Interviewer: A glutamate set between a cysteine and two prolines marks this site on a Rieske domain-containing protein from Pseudomonas.

The target sequence: MTFHAVASLDQLDEHRPLRVQAGTEDIVLVRQGERVRAYQANCPHEGAPLEQGAVCGGLLICPWHKAAFAVDEGAVCEPPALAGLRRHAVQVRDGQVWGDEQALPEAKDHSLTVDAHL

The starting nanobody: QVQLVESGGGLVQAGGSLRLSCAASGYIDSIMLMGWYRQAPGKERELVAGIFLSGGSTYYADSVKGRFTISRDNAKNTVYLQMNSLKPEDTAVYYCAAITDDNLESLYWGQGTQVTVSS

Folding the sequences together gives this model.
Amino acid sequence: MTFHAVASLDQLDEHRPLRVQAGTEDIVLVRQGERVRAYQANCPHEGAPLEQGAVCGGLLICPWHKAAFAVDEGAVCEPPALAGLRRHAVQVRDGQVWGDEQALPEAKDHSLTVDAHL
Amino acid sequence: QVQLVESGGGLVQAGGSLRLSCAASGYIDSIMLMGWYRQAPGKERELVAGIFLSGGSTYYADSVKGRFTISRDNAKNTVYLQMNSLKPEDTAVYYCAAITDDNLESLYWGQGTQVTVSS
């Protein structure tokens, strides 16, 4: 784990992802109240810069093709993305946001199970 | 520009079922997502289930997966939430919501319908 100070908490708007750099890795920060989550900075579909998207209704929405990801887990909710977002560990210490350069090894993908009749 | 009208809430015993309906009217051609959110007393409003109108993909929160089913009647611009195996923890005001492709920063909300699950 390699944590970097990447932002102050006051920089984070609950409706907009913030792109920051943790070491050599770009990540986006998403704030929900006092919680901060970090995800890969580019959409897995075609690499859209997620900081240009929106956070609305618990969803992170890609600016180019409107792929949607659940903020709580980064799980893909809407094609064209077929995979969820890689997650990065985050710590908030004294109003500072620290992000781990290394992605967590696990992603959850809820949208690949779209068959509601099961 | 988008109006949402919910119906179907009520009081039900644990283990029972309810079906919520949400009819959309107004400028509905730009709707990309319709969904259901819920808010229990003292808690923040949370996304429960959503349906994306372009491809019909669905999303469910883990707490309701396998028990709730969202569906759409395209002819009526109506979205349904079938809620089965209800638990007291499901007690909340349920809100229909929509996101349009021209305003990704705001949700359109219905007025809410109370669901109460007694033990």

How do they meet?

Designer: Every structure and binding outcome here is computed, not measured. Numbering runs sequentially along each chain. The binder's CDR2 loop meets that glutamate, target Glu78, while CDR3 lies over target Cys56, Ile61 and Lys66. Each trial is compared with the best design so far, the parent sequence.

Interviewer: What happens with p.Tyr59Gly + p.Leu107Trp?

Designer: Predicted affinity falls. Tyr59 in CDR2 rests on target Ala70 and Cys77, and Leu107 in CDR3 on target Cys56 and Gly57. The variant cannot be placed reliably. Glycine removes a packing surface and tryptophan may crowd its neighbours, so either could be responsible.

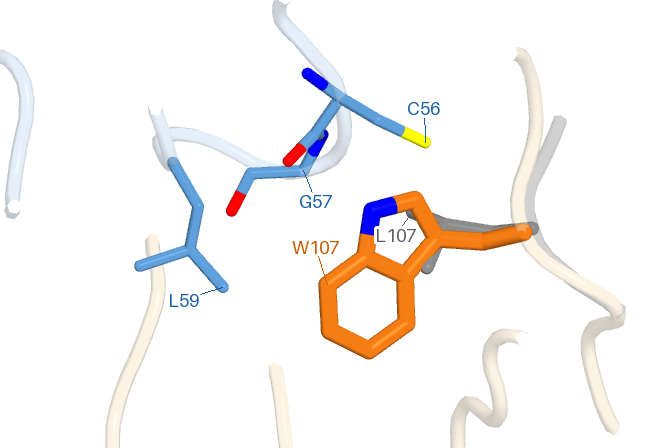
Close-up of p.Leu107Trp laid onto the parent's pose, with the old side chain gray, the new one orange, and target Cys56, Gly57 and Leu59 blue. Throughout, dashed lines are the polar contacts of just the one model drawn; the text counts only contacts that most of the models share.

Interviewer: And p.Glu105Arg, in CDR3?

Designer: It is predicted to weaken binding. Binder Glu105 forms a salt bridge with target Arg16. Reversing its charge plausibly turns attraction into repulsion, though the new pose is too uncertain to show it.

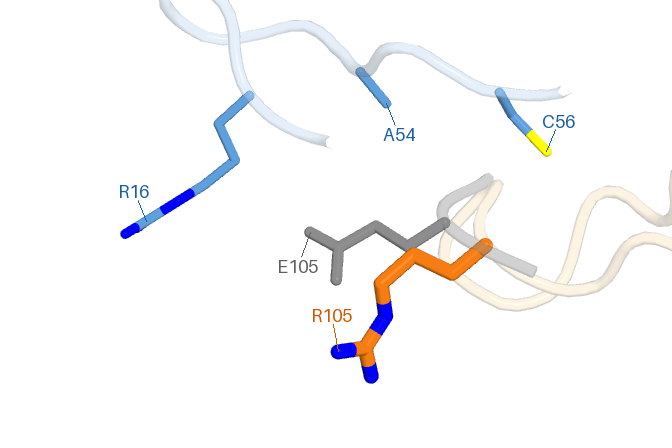
The p.Glu105Arg replacement beside target Arg16, Ala54 and Cys56.

Interviewer: What about p.Ser106Phe, next door?

Designer: Predicted affinity is lower. Binder Ser106 only grazes target Cys56, and no dependable pose emerges with phenylalanine. There may be no pocket to receive a ring.

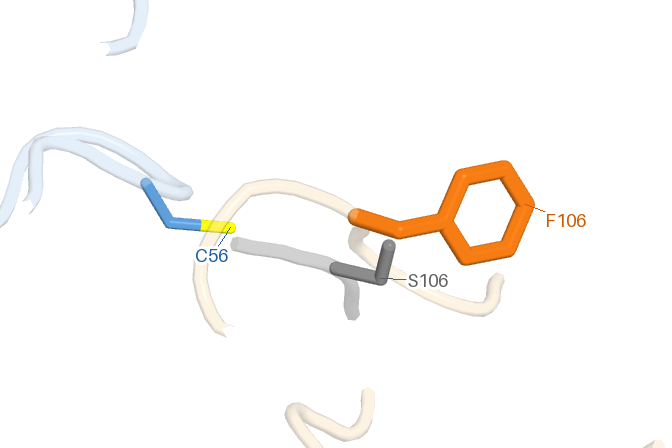
The p.Ser106Phe replacement near target Cys56.

Interviewer: How does p.Met32Phe + p.Glu105Arg fare?

Designer: Predicted affinity rises, and this becomes the parent sequence. In CDR1, Met32 hardly reaches target Lys66, whereas Phe32 lies against both it and Ile61. Binder Arg105 gives up the salt bridge but hydrogen-bonds to the backbone of target Gly53 and packs against Ala54 and Arg16, despite the like charge. Elsewhere, binder Phe52 gains contact with target Leu59, binder Ser57 a hydrogen bond to target Glu78, and binder Asp101 a salt bridge with target Lys66. Since arginine alone is unfavourable, Phe32 may settle the interface enough to accommodate it.

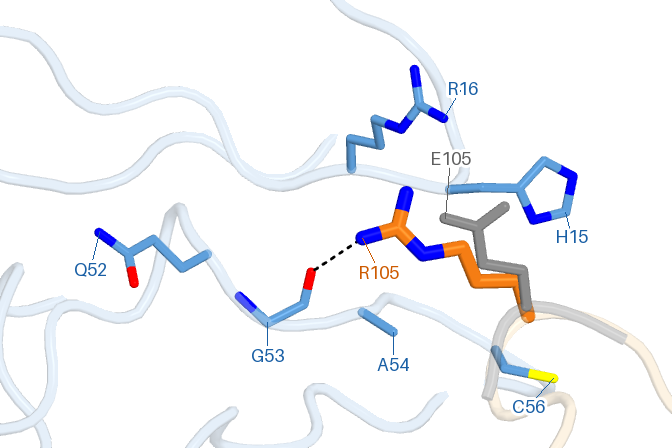
The p.Glu105Arg replacement among target His15, Arg16, Gly53 and Ala54.

Interviewer: What does p.Ser57Gly do in CDR2?

Designer: Predicted affinity is about the same, so serine stays. Its hydrogen bond to target Glu78 gives way to bonds from the backbone of binder Gly57 and Gly55, apparently an even trade.

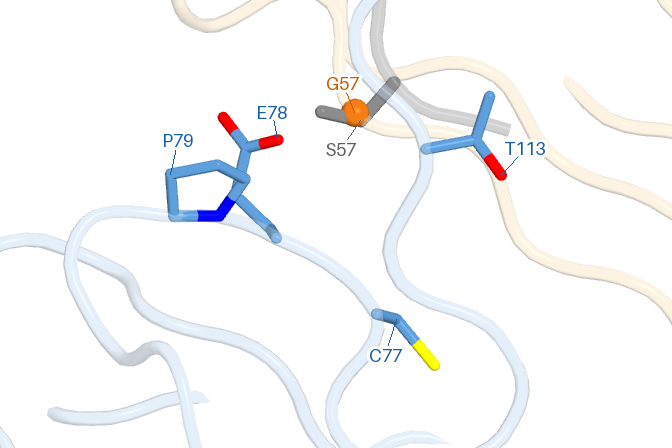
The p.Ser57Gly replacement with target Cys77, Glu78, Pro79 and Thr113.

Interviewer: And p.Leu104Arg in CDR3?

Designer: Predicted affinity falls sharply. Binder Leu104 sits against target Ile61 and Lys66, and the variant has no trustworthy pose. A positive charge probably suits neither the greasy isoleucine nor the positive lysine.

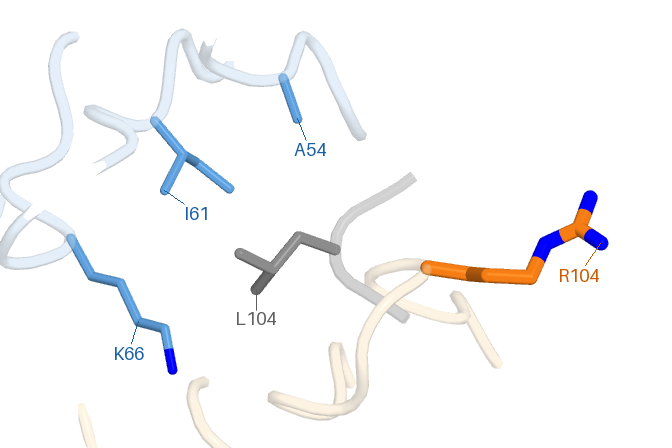
The p.Leu104Arg replacement laid onto the parent's pose, with target Ala54, Ile61 and Lys66.

Interviewer: What about p.Asp101Tyr + p.Leu104Trp in that loop?

Designer: The pair is predicted to weaken binding. Binder Trp104 keeps leucine's partners and spreads onto target Gly53, Ala54 and Pro63, but Tyr101 merely leans on target Lys66, where aspartate makes a salt bridge. Binder Phe32, Phe52 and Ser57 also lose their links to target Ile61, Leu59 and Glu78, respectively. The wider coverage seems not to repay those losses.

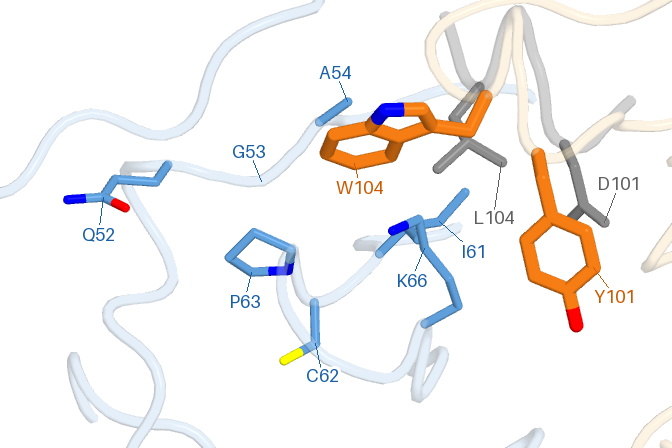
The p.Asp101Tyr + p.Leu104Trp replacements with target Gly53, Ala54, Ile61, Pro63 and Lys66.

Interviewer: What comes of p.Leu33Arg + p.Ile99Arg?

Designer: Predicted affinity is far lower. Leu33 in CDR1 brushes target Leu59, and Ile99 in CDR3 covers target Cys56. The variant's placement is uncertain, but burying charges against these nonpolar residues would probably be costly.

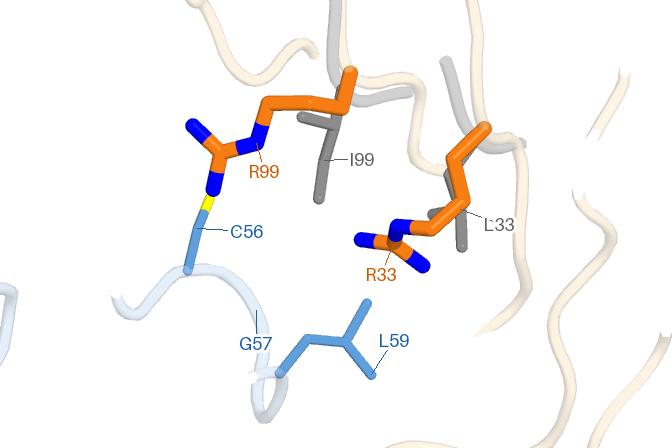
The p.Leu33Arg + p.Ile99Arg replacements laid onto the parent's pose, with target Cys56, Gly57 and Leu59.

Interviewer: And p.Thr58Ser in CDR2?

Designer: Predicted affinity holds roughly level, and threonine stays. Binder Thr58 skims target Cys77 and Ser111, while Ser58 forms a backbone-to-backbone hydrogen bond with target Thr113. That bond brings no evident net gain.

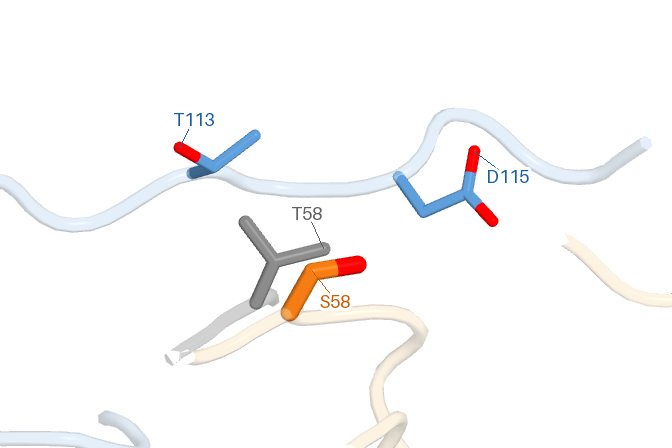
The p.Thr58Ser replacement beside target Thr113 and Asp115.

Interviewer: What does p.Leu33Tyr do?

Designer: It is predicted to strengthen binding and joins the parent sequence. Binder Tyr33 packs against target Leu59, which leucine scarcely reaches, while binder framework Leu47 loses its contact there. The longer, flat side chain probably covers this nonpolar spot better.

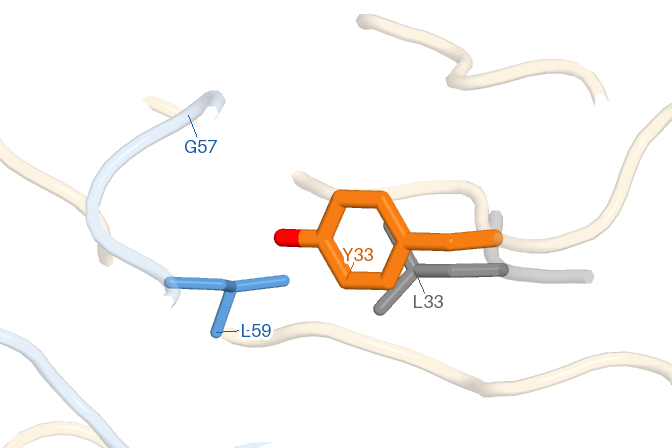
The p.Leu33Tyr replacement near target Gly57 and Leu59.

Interviewer: How about p.Ser57Asn + p.Leu104Lys?

Designer: Predicted affinity falls steeply. Binder Asn57 still hydrogen-bonds to target Glu78, but binder Lys104 loses leucine's contact with target Ile61 and finds no lasting partner. The pose shifts, with binder Asp101 gaining packing against target Lys66 and binder Arg105 losing the hydrogen bonds and packing it has with target His15 in the parent. The earlier Arg104 result makes lysine the likelier cause, although this trial does not isolate it.

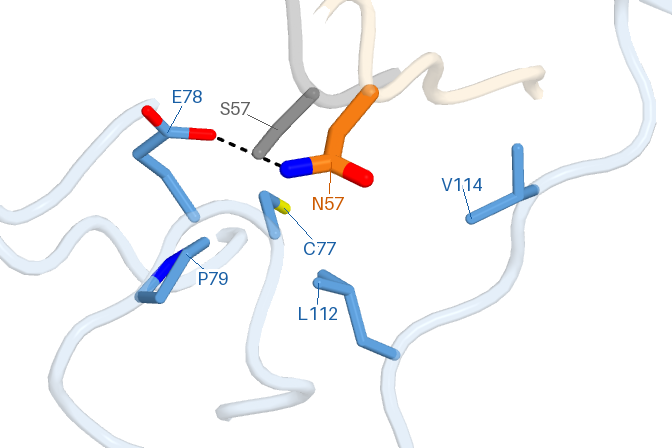
The p.Ser57Asn replacement with target Cys77, Glu78, Pro79 and Val114.

Interviewer: And p.Ser57Gly on the present parent sequence?

Designer: Here predicted affinity rises, and glycine is kept. Backbone bonds from binder Gly57 and Gly55 to target Glu78 again replace serine's bond, perhaps because glycine lets the loop approach closely. The parent differs from the earlier one only by Tyr33, and the contacts do not explain why the same exchange now helps.

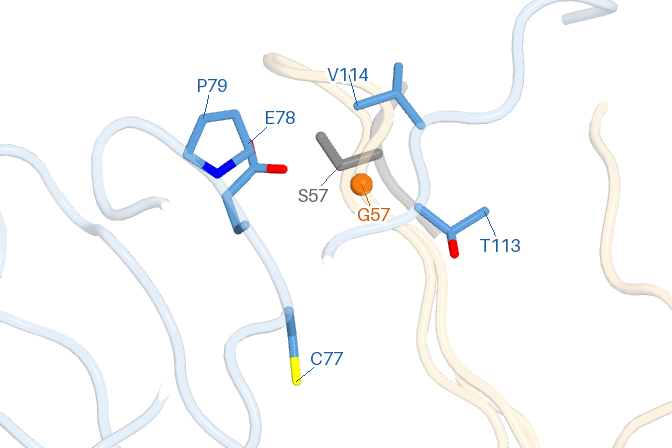
The p.Ser57Gly replacement with target Cys77, Glu78, Thr113 and Val114.

Interviewer: What follows from p.Gly57Asp?

Designer: It is predicted to weaken binding greatly. Binder Asp57 loses the backbone bond to target Glu78 and rests on target Thr113. The binder shifts: its Phe52 leaves target Cys77 and Glu78 for Val114, its Phe32 leaves target Ile61, and new contacts form with target His110 and Leu112. Repulsion between the aspartate and Glu78 is a plausible cause.

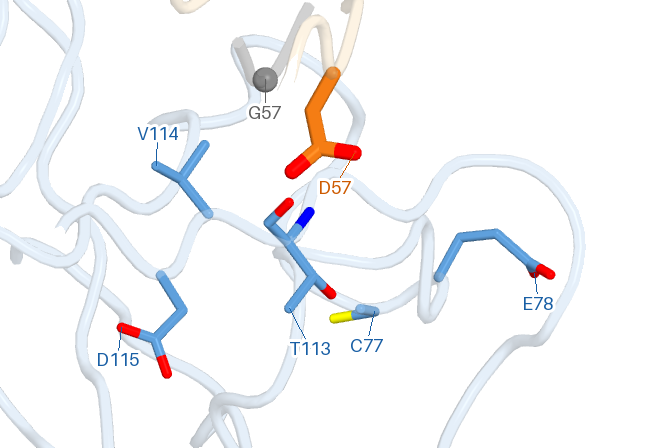
The p.Gly57Asp replacement with target Glu78, Thr113, Val114 and Asp115.

Interviewer: And p.Thr58Ile?

Designer: Predicted affinity is higher, so isoleucine is carried forward. In this parent, binder Thr58 already pairs its backbone with that of target Thr113. Isoleucine retains the bond and adds packing against target Thr113 and Asp115, which its larger nonpolar surface probably makes possible.

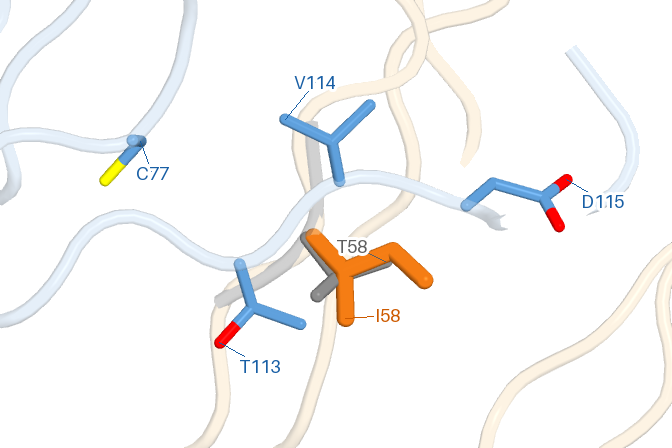
The p.Thr58Ile replacement beside target Cys77, Thr113, Val114 and Asp115.

Interviewer: What about the reversal p.Tyr33Leu?

Designer: Predicted affinity falls. Binder Leu33 makes only glancing contact with target Leu59. Binder Leu47 returns to that spot, and binder Asp62 comes near the similarly charged target Glu73. The framework contact seems a poor substitute for tyrosine's ring.

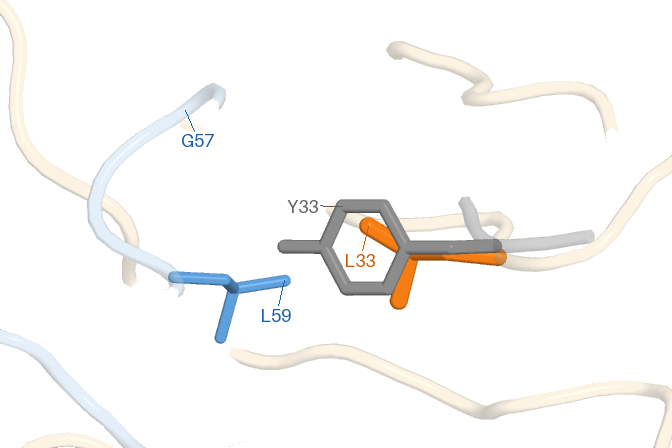
The p.Tyr33Leu replacement near target Gly57 and Leu59.

Interviewer: And p.Thr100Asp in CDR3?

Designer: Predicted affinity is essentially unchanged, and the parent sequence stands. Neither residue keeps a consistent contact with the target, which probably explains why the charge is tolerated.

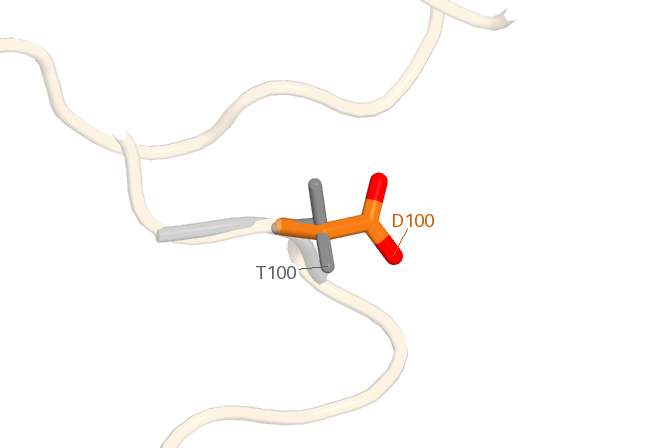
The p.Thr100Asp replacement, with no target residue close enough to draw.

Interviewer: How does p.Ile58Thr + p.Arg105Pro turn out?

Designer: Predicted affinity is much lower. Binder Thr58 loses hold of target Thr113 and Asp115. Binder Pro105 keeps only target Ala54, giving up arginine's contacts with His15, Arg16 and Gly53. Binder Gly56 loses its backbone bond to target Asp115, and binder Phe32 and Leu104 lose some packing. Proline cannot donate hydrogen bonds and restricts the backbone, which may matter, but both replacements could contribute.

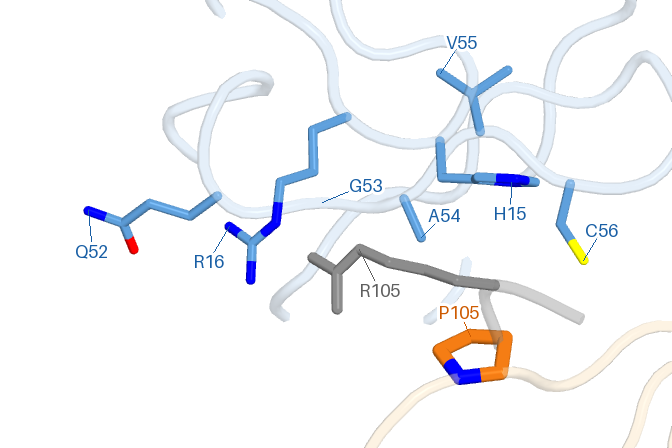
The p.Arg105Pro replacement among target His15, Arg16, Gly53 and Ala54.

Interviewer: What about p.Ile51His + p.Gly55Tyr in CDR2?

Designer: Together they are predicted to strengthen binding, and both are kept. Binder His51 preserves isoleucine's packing against target Asp115 and adds a hydrogen bond to it. Binder Tyr55 retains the backbone bond to target Glu78 and lies against Glu78 and Pro79, although binder Ser54 loses its bond to that glutamate. A donor suits aspartate and aromatic rings often stack on proline, so either might supply the gain.

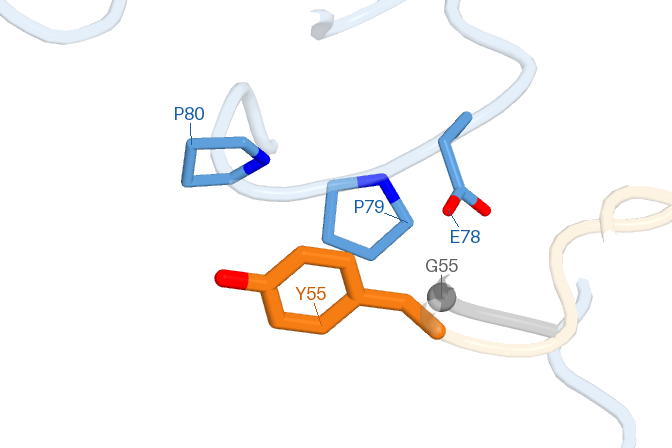
The p.Gly55Tyr replacement beside target Glu78, Pro79 and Pro80.

Interviewer: And p.Ile58Asn + p.Ser106Trp?

Designer: Predicted affinity falls a long way. Binder Asn58 stays on target Thr113 but loses Asp115, and binder His51 loses its hydrogen bond to that aspartate. Binder Trp106, like serine, hardly meets target Cys56. Lost contacts and unproductive bulk may both count.

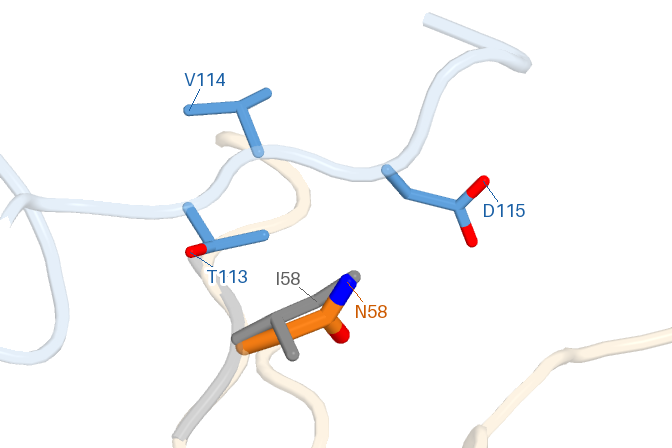
The p.Ile58Asn replacement beside target Thr113, Val114 and Asp115.

Interviewer: Which design is best overall?

Designer: The one carrying p.Met32Phe + p.Leu33Tyr + p.Ile51His + p.Gly55Tyr + p.Ser57Gly + p.Thr58Ile + p.Glu105Arg. Its predicted affinity is far higher than the starting nanobody's, and its interface is modelled with confidence.

Its sequence: QVQLVESGGGLVQAGGSLRLSCAASGYIDSIFYMGWYRQAPGKERELVAGHFLSYGGIYYADSVKGRFTISRDNAKNTVYLQMNSLKPEDTAVYYCAAITDDNLRSLYWGQGTQVTVSS

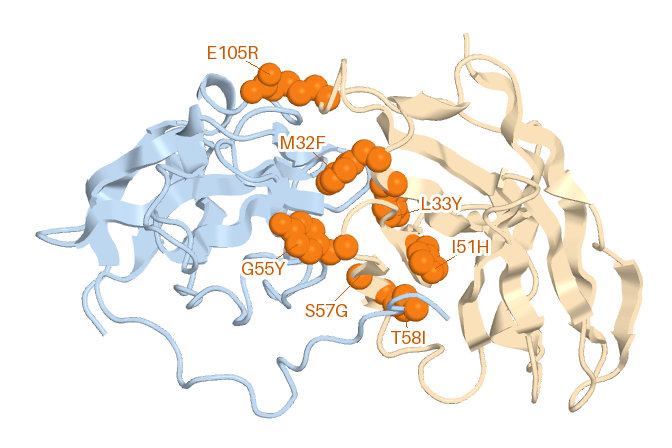
The whole final complex, with the target pale blue, the binder pale orange and side chains that differ from the start as orange spheres.

Interviewer: What does this target want from a binder?

Designer: The predictions favor nonpolar cover for target Cys56, Leu59 and Ile61. On the binder, that means aromatic rings at 32 and 33 and leucine at 104, supported by Phe52, Ile99 and Leu107, with Tyr59 covering target Ala70 and Cys77. Binder Asp101 supplies an opposite charge for target Lys66. Binder Arg105 reaches the target backbone at His15 and Gly53, but is favored only alongside Phe32.

Around target Glu78, they favor backbone hydrogen bonds from CDR2, with glycine at binder position 57 once Tyr33 is present. Along target Thr113 to Asp115, they favor backbone pairing through binder Gly56 and Ile58, reinforced by isoleucine's packing. A hydrogen-bonding histidine at binder position 51 and a tyrosine ring at 55 are favored as a pair.

They argue against an acid at binder position 57, a positive charge at 104 and large rings at 106. From combined replacements only, they also caution against arginines at 33 and 99, glycine at 59, tyrosine at 101, tryptophan at 104 or 107, asparagine at 58 and proline at 105.